The starting design is an antibody Fv set against an EfeO-type cupredoxin-like domain-containing protein from an Actinomycetota bacterium. Nothing here comes from an assay: all structures and effects on binding are model predictions.

Target: MFFVATRATLNISSTAFDKSRIVIARNGVLTIRNADRKPYVLTIGATPLTVRAKSSASLRLPQKGTFSIVCAKWPSLVATVVVK

Starting Fv: VH: QVQLVQSGAEVKKPGSSVKVSCKASGGSFSDHVFGWVRQAPGQGLEWVGSVKPEDGKTNYARKFQGRVTITADKSSNIAYMELTSLRFEDTAVYYCARNEFPELGLFWVLLDDVFAVWGQGTTVTVSS VL: QSALTQPPSASGSPGQSVTISCTGTYNDDDYILVVSWYQQHAGKVPKLMIFENSFRPSGVPDRFSGSKSGNTASLTVSGLQAEDEADYYCSSDEQGTNRLVFGGGTKLTVL

Residues are numbered sequentially along each chain, not by an antibody scheme. H: and L: mark the heavy and light chains, and unprefixed residues belong to the target.

The long CDR-H3 runs along a target strand, making backbone hydrogen bonds with Ser58 and Arg60, and rests nonpolar side chains on Ile44, Thr47, Leu49, Leu59 and Leu61. H:Asp113 and L:Glu52 form salt bridges with Arg52, and H:Asp31 with Arg7. The light chain also reaches Lys38, Pro39 and Lys54. This design is the first incumbent, the best so far, on which each variant is built.

## Variant 1: H:107 and H:112

H:Phe107→Ile/H:Asp112→Ser changes two CDR-H3 residues. The phenylalanine lies against Ile44, Thr47, Leu49, Leu59 and Leu61, while the aspartate only grazes Ser55 and Ser56. According to the prediction, this variant binds far worse than the incumbent. The model finds no reliable placement for it. Losing the ring from a largely nonpolar patch is a plausible cause, but the mutations are not separated.

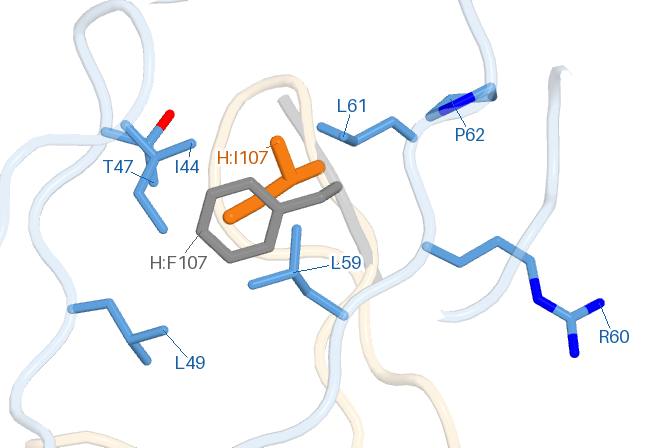
H:Phe107→Ile near Ile44, Thr47, Leu49, Leu59 and Leu61, with the old side chain gray, the new one orange and target residues blue. In every panel, a dashed line is a polar contact in that particular model; the text goes by what most predictions agree on, which may be fewer bonds.

## Variant 2: H:107 and H:110

H:Phe107→Leu/H:Leu110→Ile replaces the same ring, along with a leucine that touches Ser58 and hydrogen-bonds to it backbone to backbone. The modeled complex suggests that the pair greatly loosens binding. H:Ile110 keeps the Ser58 contacts, but H:Leu107 no longer reaches Leu49, and H:Val109 loses Leu59. An aliphatic side chain may fill this patch less well than a ring, though β-branching at H:110 could also contribute.

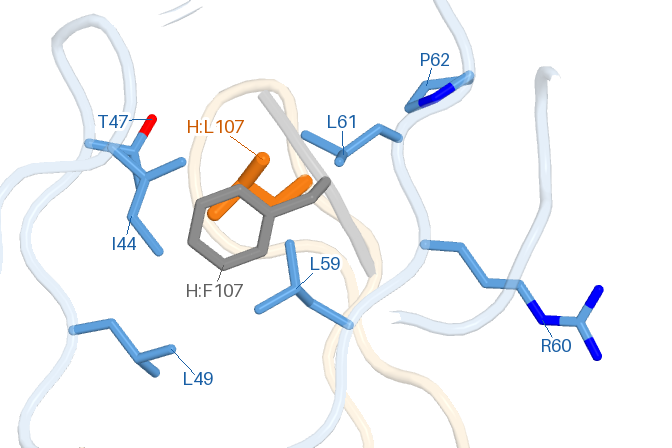
H:Phe107→Leu among Ile44, Thr47, Leu49, Leu59 and Leu61.

## Variant 3: L:32

L:Ile32→Arg puts a charge in CDR-L1, where the isoleucine sits on Pro39 and Val41. Scored against the target, the variant shows a predicted loss in affinity. The arginine holds only Val41, while L:Val34 loses Thr50 and L:Gln95 loses Pro39. A long, charged side chain probably suits this nonpolar spot poorly, especially with Arg37 and Lys38 nearby.

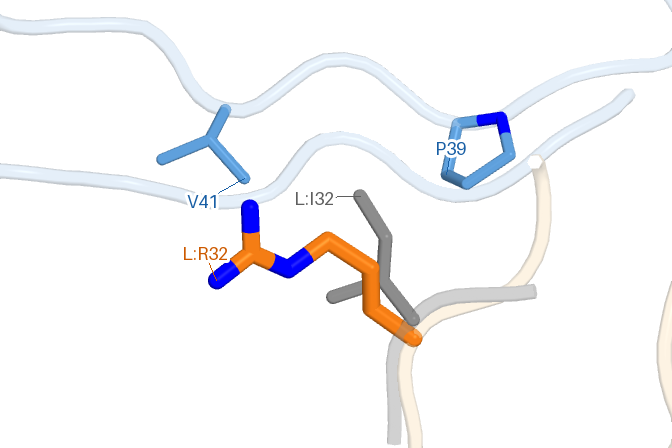
L:Ile32→Arg beside Pro39 and Val41.

## Variant 4: H:101 and L:95

H:Phe101→His/L:Gln95→Trp alters a CDR-H3 ring resting on Arg60 and a CDR-L3 glutamine resting on Pro39. The prediction is that this variant binds worse than the incumbent. The tryptophan stays on Pro39, but the histidine makes no lasting contact. The H:Asp31–Arg7 and L:Glu52–Arg52 salt bridges disappear, and H:Phe107 loses Leu49. The smaller, more polar ring may cover Arg60 poorly, although the tryptophan could share the blame.

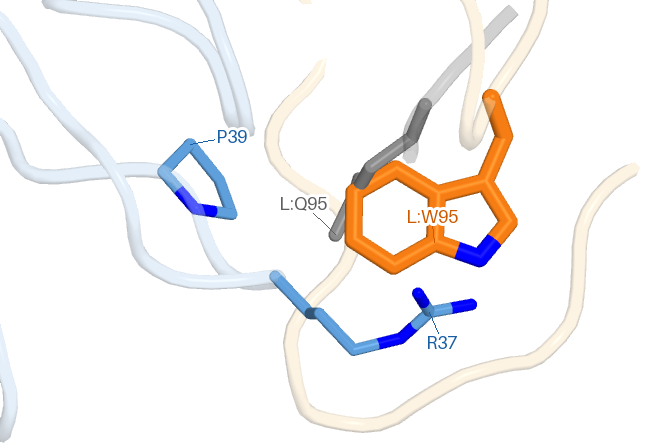
L:Gln95→Trp near Arg37 and Pro39.

## Variant 5: H:111 and H:112

H:Leu111→Pro/H:Asp112→Glu changes neighbors at the edge of the interface. The leucine brushes Leu49, Arg52 and Ala57, and the aspartate Ser55 and Ser56. Modeling suggests that the pair loosens binding sharply. No dependable complex emerges, and such light contacts do not explain why. Proline at H:111 may distort the backbone beside the Ser58 pairing, but it is not tested alone.

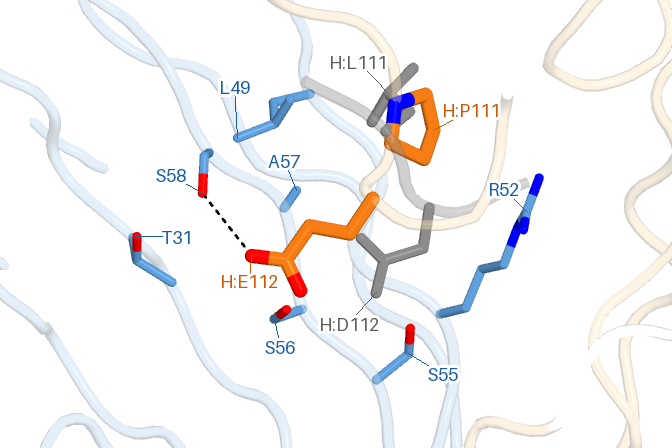
H:Leu111→Pro/H:Asp112→Glu near Leu49, Arg52 and Ser55 through Ser58.

## Variant 6: H:104 and L:30

H:Leu104→Phe/L:Asp30→Glu enlarges a CDR-H3 residue touching Thr47 and a CDR-L1 residue touching Lys38. The computed result is a gain in affinity, and the variant becomes the incumbent with both mutations. H:Phe104 spreads across Thr47, Pro48 and Leu49, while L:Glu30 simply stays on Lys38. H:Phe101 gains Leu59, and H:Phe107 gives up Leu49. Wider nonpolar coverage by the new ring is the likelier explanation, though this pair cannot settle the credit.

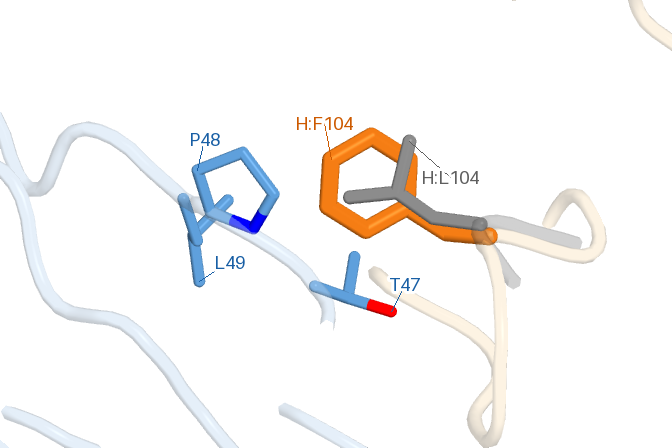
H:Leu104→Phe beside Thr47, Pro48 and Leu49.

## Variant 7: H:104

H:Phe104→Val shrinks the side chain that now spans Thr47, Pro48 and Leu49. According to the prediction, this variant binds far worse than the incumbent. Valine reaches only Thr47. H:Phe101 also comes away from Ser58 and Leu59, and the L:Glu52–Arg52 salt bridge breaks. This single mutation shows that the position matters in the model, probably because the ring both covers the strand and steadies the loop.

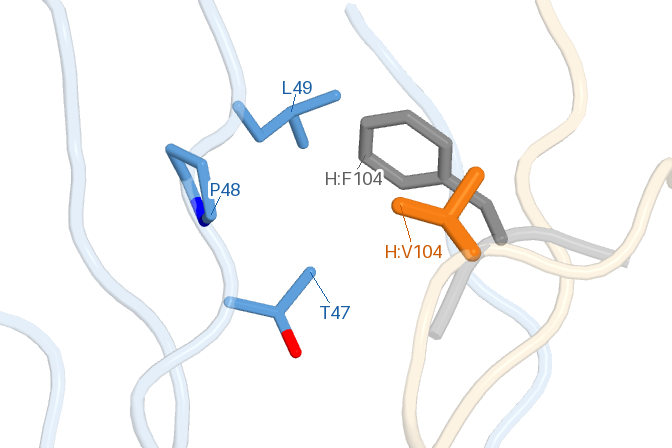
H:Phe104→Val beside Thr47, Pro48 and Leu49.

## Variant 8: H:112

H:Asp112→Pro replaces the aspartate that skims Ser55 and Ser56. The modeled complex suggests that it greatly tightens binding, and it is carried into the new incumbent. Proline touches the serines just as lightly, while H:Leu111 settles onto Arg52 and L:Val34 leaves it. These shifts hardly account for so large an effect. Proline may hold CDR-H3 near its bound shape, a restraint the earlier serine and glutamate could not supply.

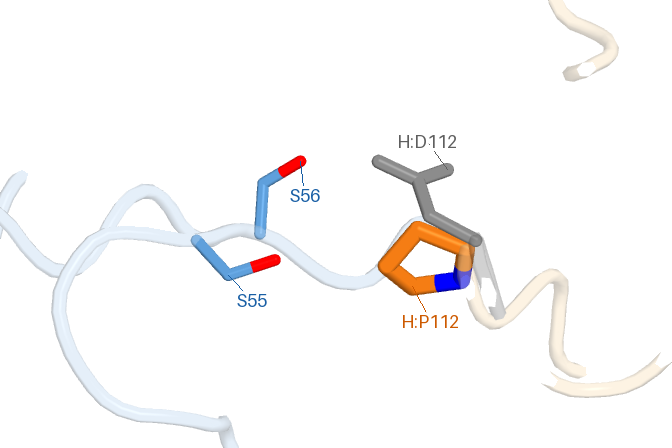
H:Asp112→Pro next to Ser55 and Ser56.

## Variant 9: H:106

H:Leu106→Met swaps a CDR-H3 residue lying against Gly45 and Phe67. Scored against the target, it gives essentially no predicted change in affinity, so the incumbent stays. Methionine keeps Phe67 and drops Gly45. A flexible nonpolar side chain of similar size apparently does the same job.

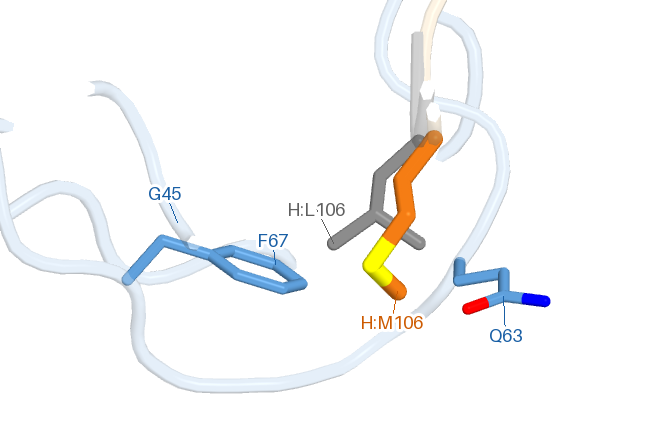
H:Leu106→Met near Gly45, Gln63 and Phe67.

## Variant 10: H:104 and L:96

H:Phe104→Leu/L:Gly96→Asp restores the original leucine over the Thr47–Leu49 stretch and adds an acid where a CDR-L3 glycine grazes Arg37, Ala53 and Lys54. This variant is predicted to bind worse than the incumbent. L:Asp96 forms a salt bridge with Arg37, H:Leu106 gains a hydrogen bond involving the backbone at Thr47, and L:Val34 regains Arg52. However, H:Leu104 touches only Thr47, and H:Leu110 loses its packing on Ser58. As with valine, losing Pro48 and Leu49 is the likely cost, though the aspartate's own effect is unknown.

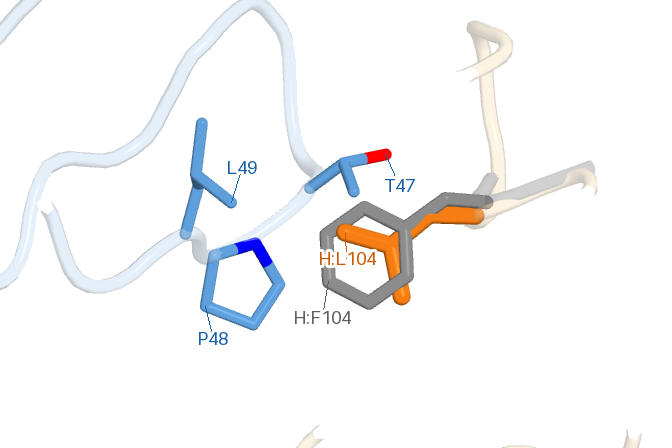
H:Phe104→Leu beside Thr47, Pro48 and Leu49.

## Variant 11: L:52 and L:55

L:Glu52→Phe/L:Phe55→Val changes two CDR-L2 residues: the glutamate bridging to Arg52 and a phenylalanine with no persistent target contact. The modeled complex points to much looser binding. L:Phe52 merely brushes Thr50, and L:Val55 stays clear of the target. L:Asp93 picks up a salt bridge with Arg52, but H:Trp108's neighbors in CDR-H3 slip: H:Phe101 loses Leu59, H:Phe104 loses Leu49 and H:Leu111 loses Arg52. Removing the acid probably unsettles the interface, though L:Phe55 may also support the loops indirectly.

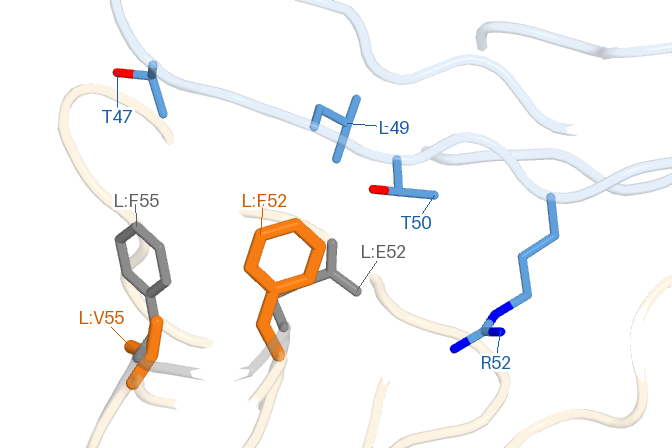
L:Glu52→Phe/L:Phe55→Val near Thr47, Leu49, Thr50 and Arg52.

## Variant 12: H:110

H:Leu110→Tyr puts a ring on the residue that packs and pairs with Ser58. The computed outcome is a large loss in affinity. Tyrosine keeps both interactions, L:Val34 gains Arg52, and L:Glu52 gains a hydrogen bond to the Thr50 backbone. Meanwhile H:Phe101 loses Leu59 and H:Leu111 loses Arg52. The contacts do not clearly explain the drop. Taken with the earlier isoleucine variant, it hints that leucine's shape matters to how the loop sits.

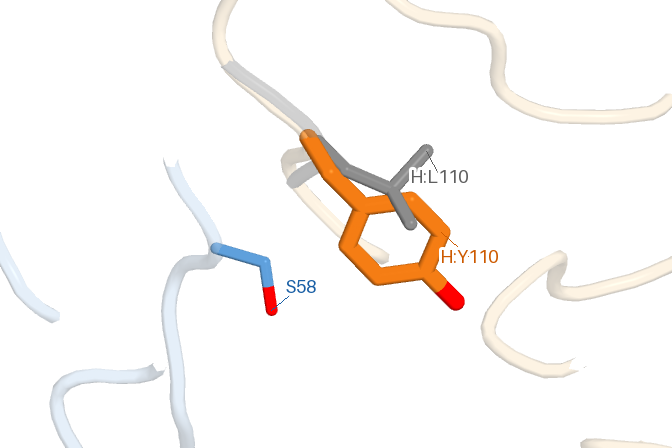
H:Leu110→Tyr next to Ser58.

## Variant 13: H:108 and L:32

H:Trp108→Val/L:Ile32→Phe replaces a tryptophan that pairs with the Arg60 backbone and leans on Pro62, plus the isoleucine on Pro39. According to the prediction, this variant binds far worse than the incumbent. It has no trustworthy bound structure. Valine could in principle make the same backbone bond, so lost tryptophan bulk or crowding at L:32 may be responsible.

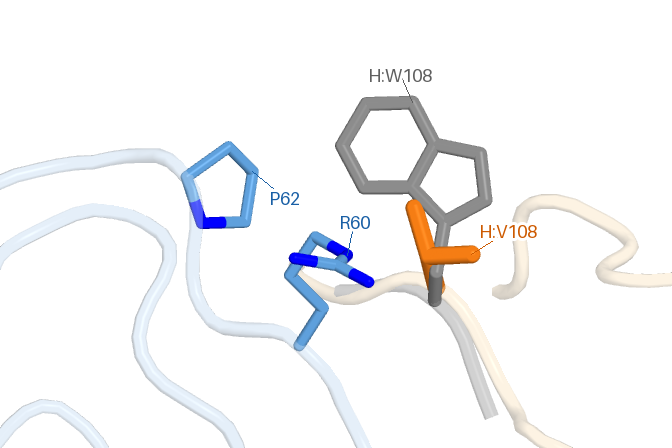
H:Trp108→Val beside Arg60 and Pro62.

## Variant 14: H:101

H:Phe101→Trp enlarges the ring now lying across Ser58, Leu59 and Arg60. The modeled complex suggests that it tightens binding, making this the new incumbent. Tryptophan keeps those contacts and extends to Val29, although H:Leu110 stops packing on Ser58 and H:Leu111 on Arg52. A broad ring seems to suit this strand surface, consistent with the smaller histidine losing contact.

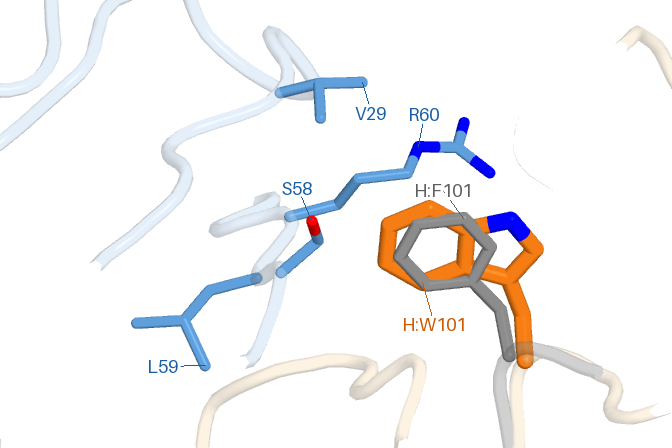
H:Phe101→Trp near Val29, Ser58, Leu59 and Arg60.

## Variant 15: H:106

H:Leu106→Phe enlarges a residue that touches Gly45 in the incumbent. Scored against the target, it leaves predicted affinity about the same and is not kept. The ring reaches Ile44, Gly45, Leu61 and Phe67, while H:Val109 loses Leu59. Together with methionine, this suggests a tolerant position where extra contact brings no net benefit.

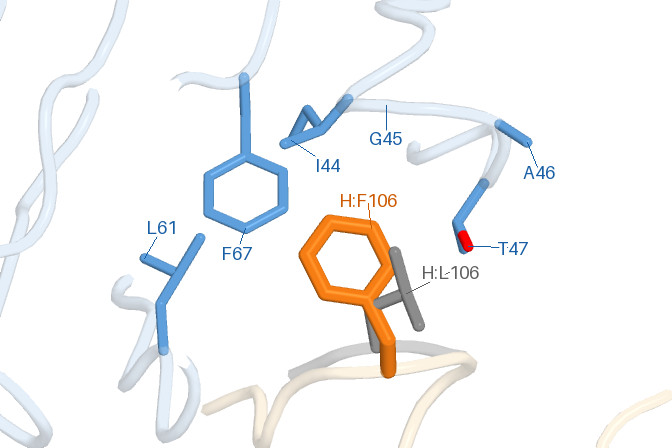
H:Leu106→Phe near Ile44, Gly45, Leu61 and Phe67.

## Variant 16: H:29

H:Phe29→Met changes a CDR-H1 residue that now rests against Arg7. The variant is predicted to bind much as the incumbent does, and the phenylalanine stays. Methionine has no consistent target contact, which implies that this peripheral packing contributes little.

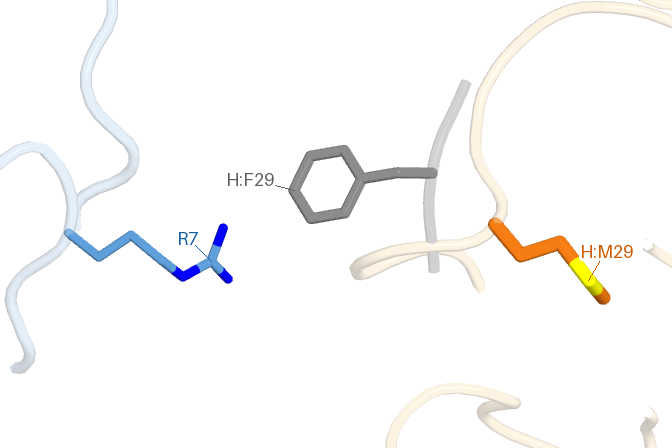
H:Phe29→Met near Arg7.

## Variant 17: H:113

H:Asp113→Pro replaces the CDR-H3 partner in a salt bridge with Arg52. Modeling suggests that it drastically loosens binding. The Fv can no longer be placed with confidence. Proline removes the charge and constrains the backbone directly after H:Pro112, and either effect could be the cause.

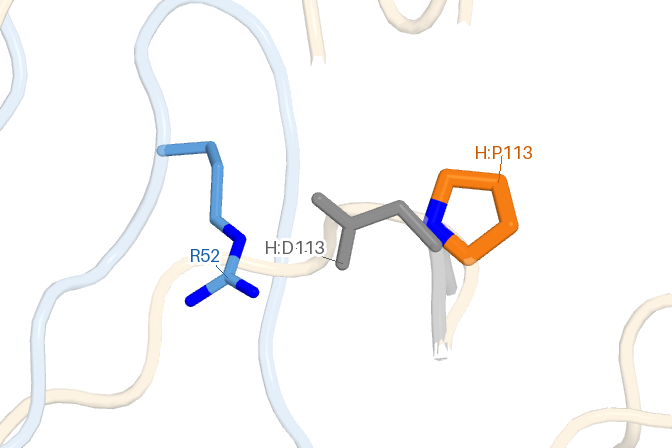
H:Asp113→Pro near Arg52, with the variant overlaid on the incumbent's pose.

## The final design

The best design overall is variant 14, which carries H:Phe101→Trp/H:Leu104→Phe/H:Asp112→Pro/L:Asp30→Glu. It is predicted to bind far better than the starting Fv, with a confidently modeled interface.

Final Fv: VH: QVQLVQSGAEVKKPGSSVKVSCKASGGSFSDHVFGWVRQAPGQGLEWVGSVKPEDGKTNYARKFQGRVTITADKSSNIAYMELTSLRFEDTAVYYCARNEWPEFGLFWVLLPDVFAVWGQGTTVTVSS VL: QSALTQPPSASGSPGQSVTISCTGTYNDDEYILVVSWYQQHAGKVPKLMIFENSFRPSGVPDRFSGSKSGNTASLTVSGLQAEDEADYYCSSDEQGTNRLVFGGGTKLTVL

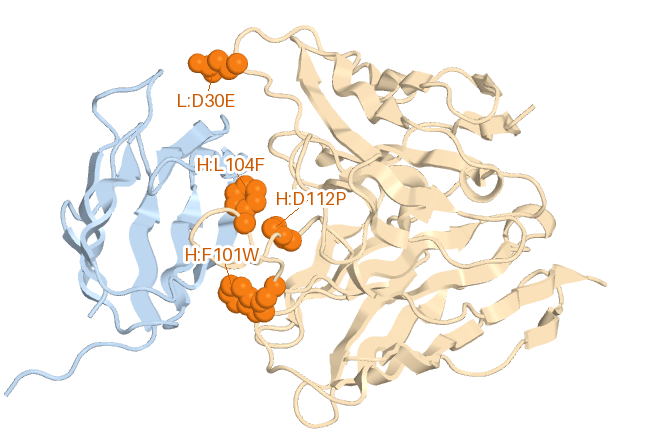
The whole final complex, with the target pale blue, the binder pale orange and side chains that differ from the start as orange spheres.

## What the target wants

The predictions favor a CDR-H3 that pairs with the Ser58 and Arg60 backbone through H:Leu110 and H:Trp108, and lays aromatic rings on the surrounding strands. Tryptophan suits H:101, over Val29 and Ser58 through Arg60, and phenylalanine suits H:104, over Thr47 through Leu49. H:Phe107, on Ile44, Thr47, Leu59 and Leu61, and H:Trp108 look worth keeping, though both are only replaced alongside other mutations. Proline is strongly favored at H:112, probably for loop shape.

Arg52 appears to want acidic partners at H:113 and L:52, and Pro39 a nonpolar one such as L:Ile32. H:106 accepts leucine, methionine or phenylalanine, and H:29 accepts methionine.

The predictions disfavor smaller side chains at the CDR-H3 aromatic positions, tyrosine at H:110, arginine at L:32, and proline at H:113 or possibly H:111. Added contacts alone are a poor guide: neither a new salt bridge to Arg37 nor wider packing at H:106 comes with a predicted gain.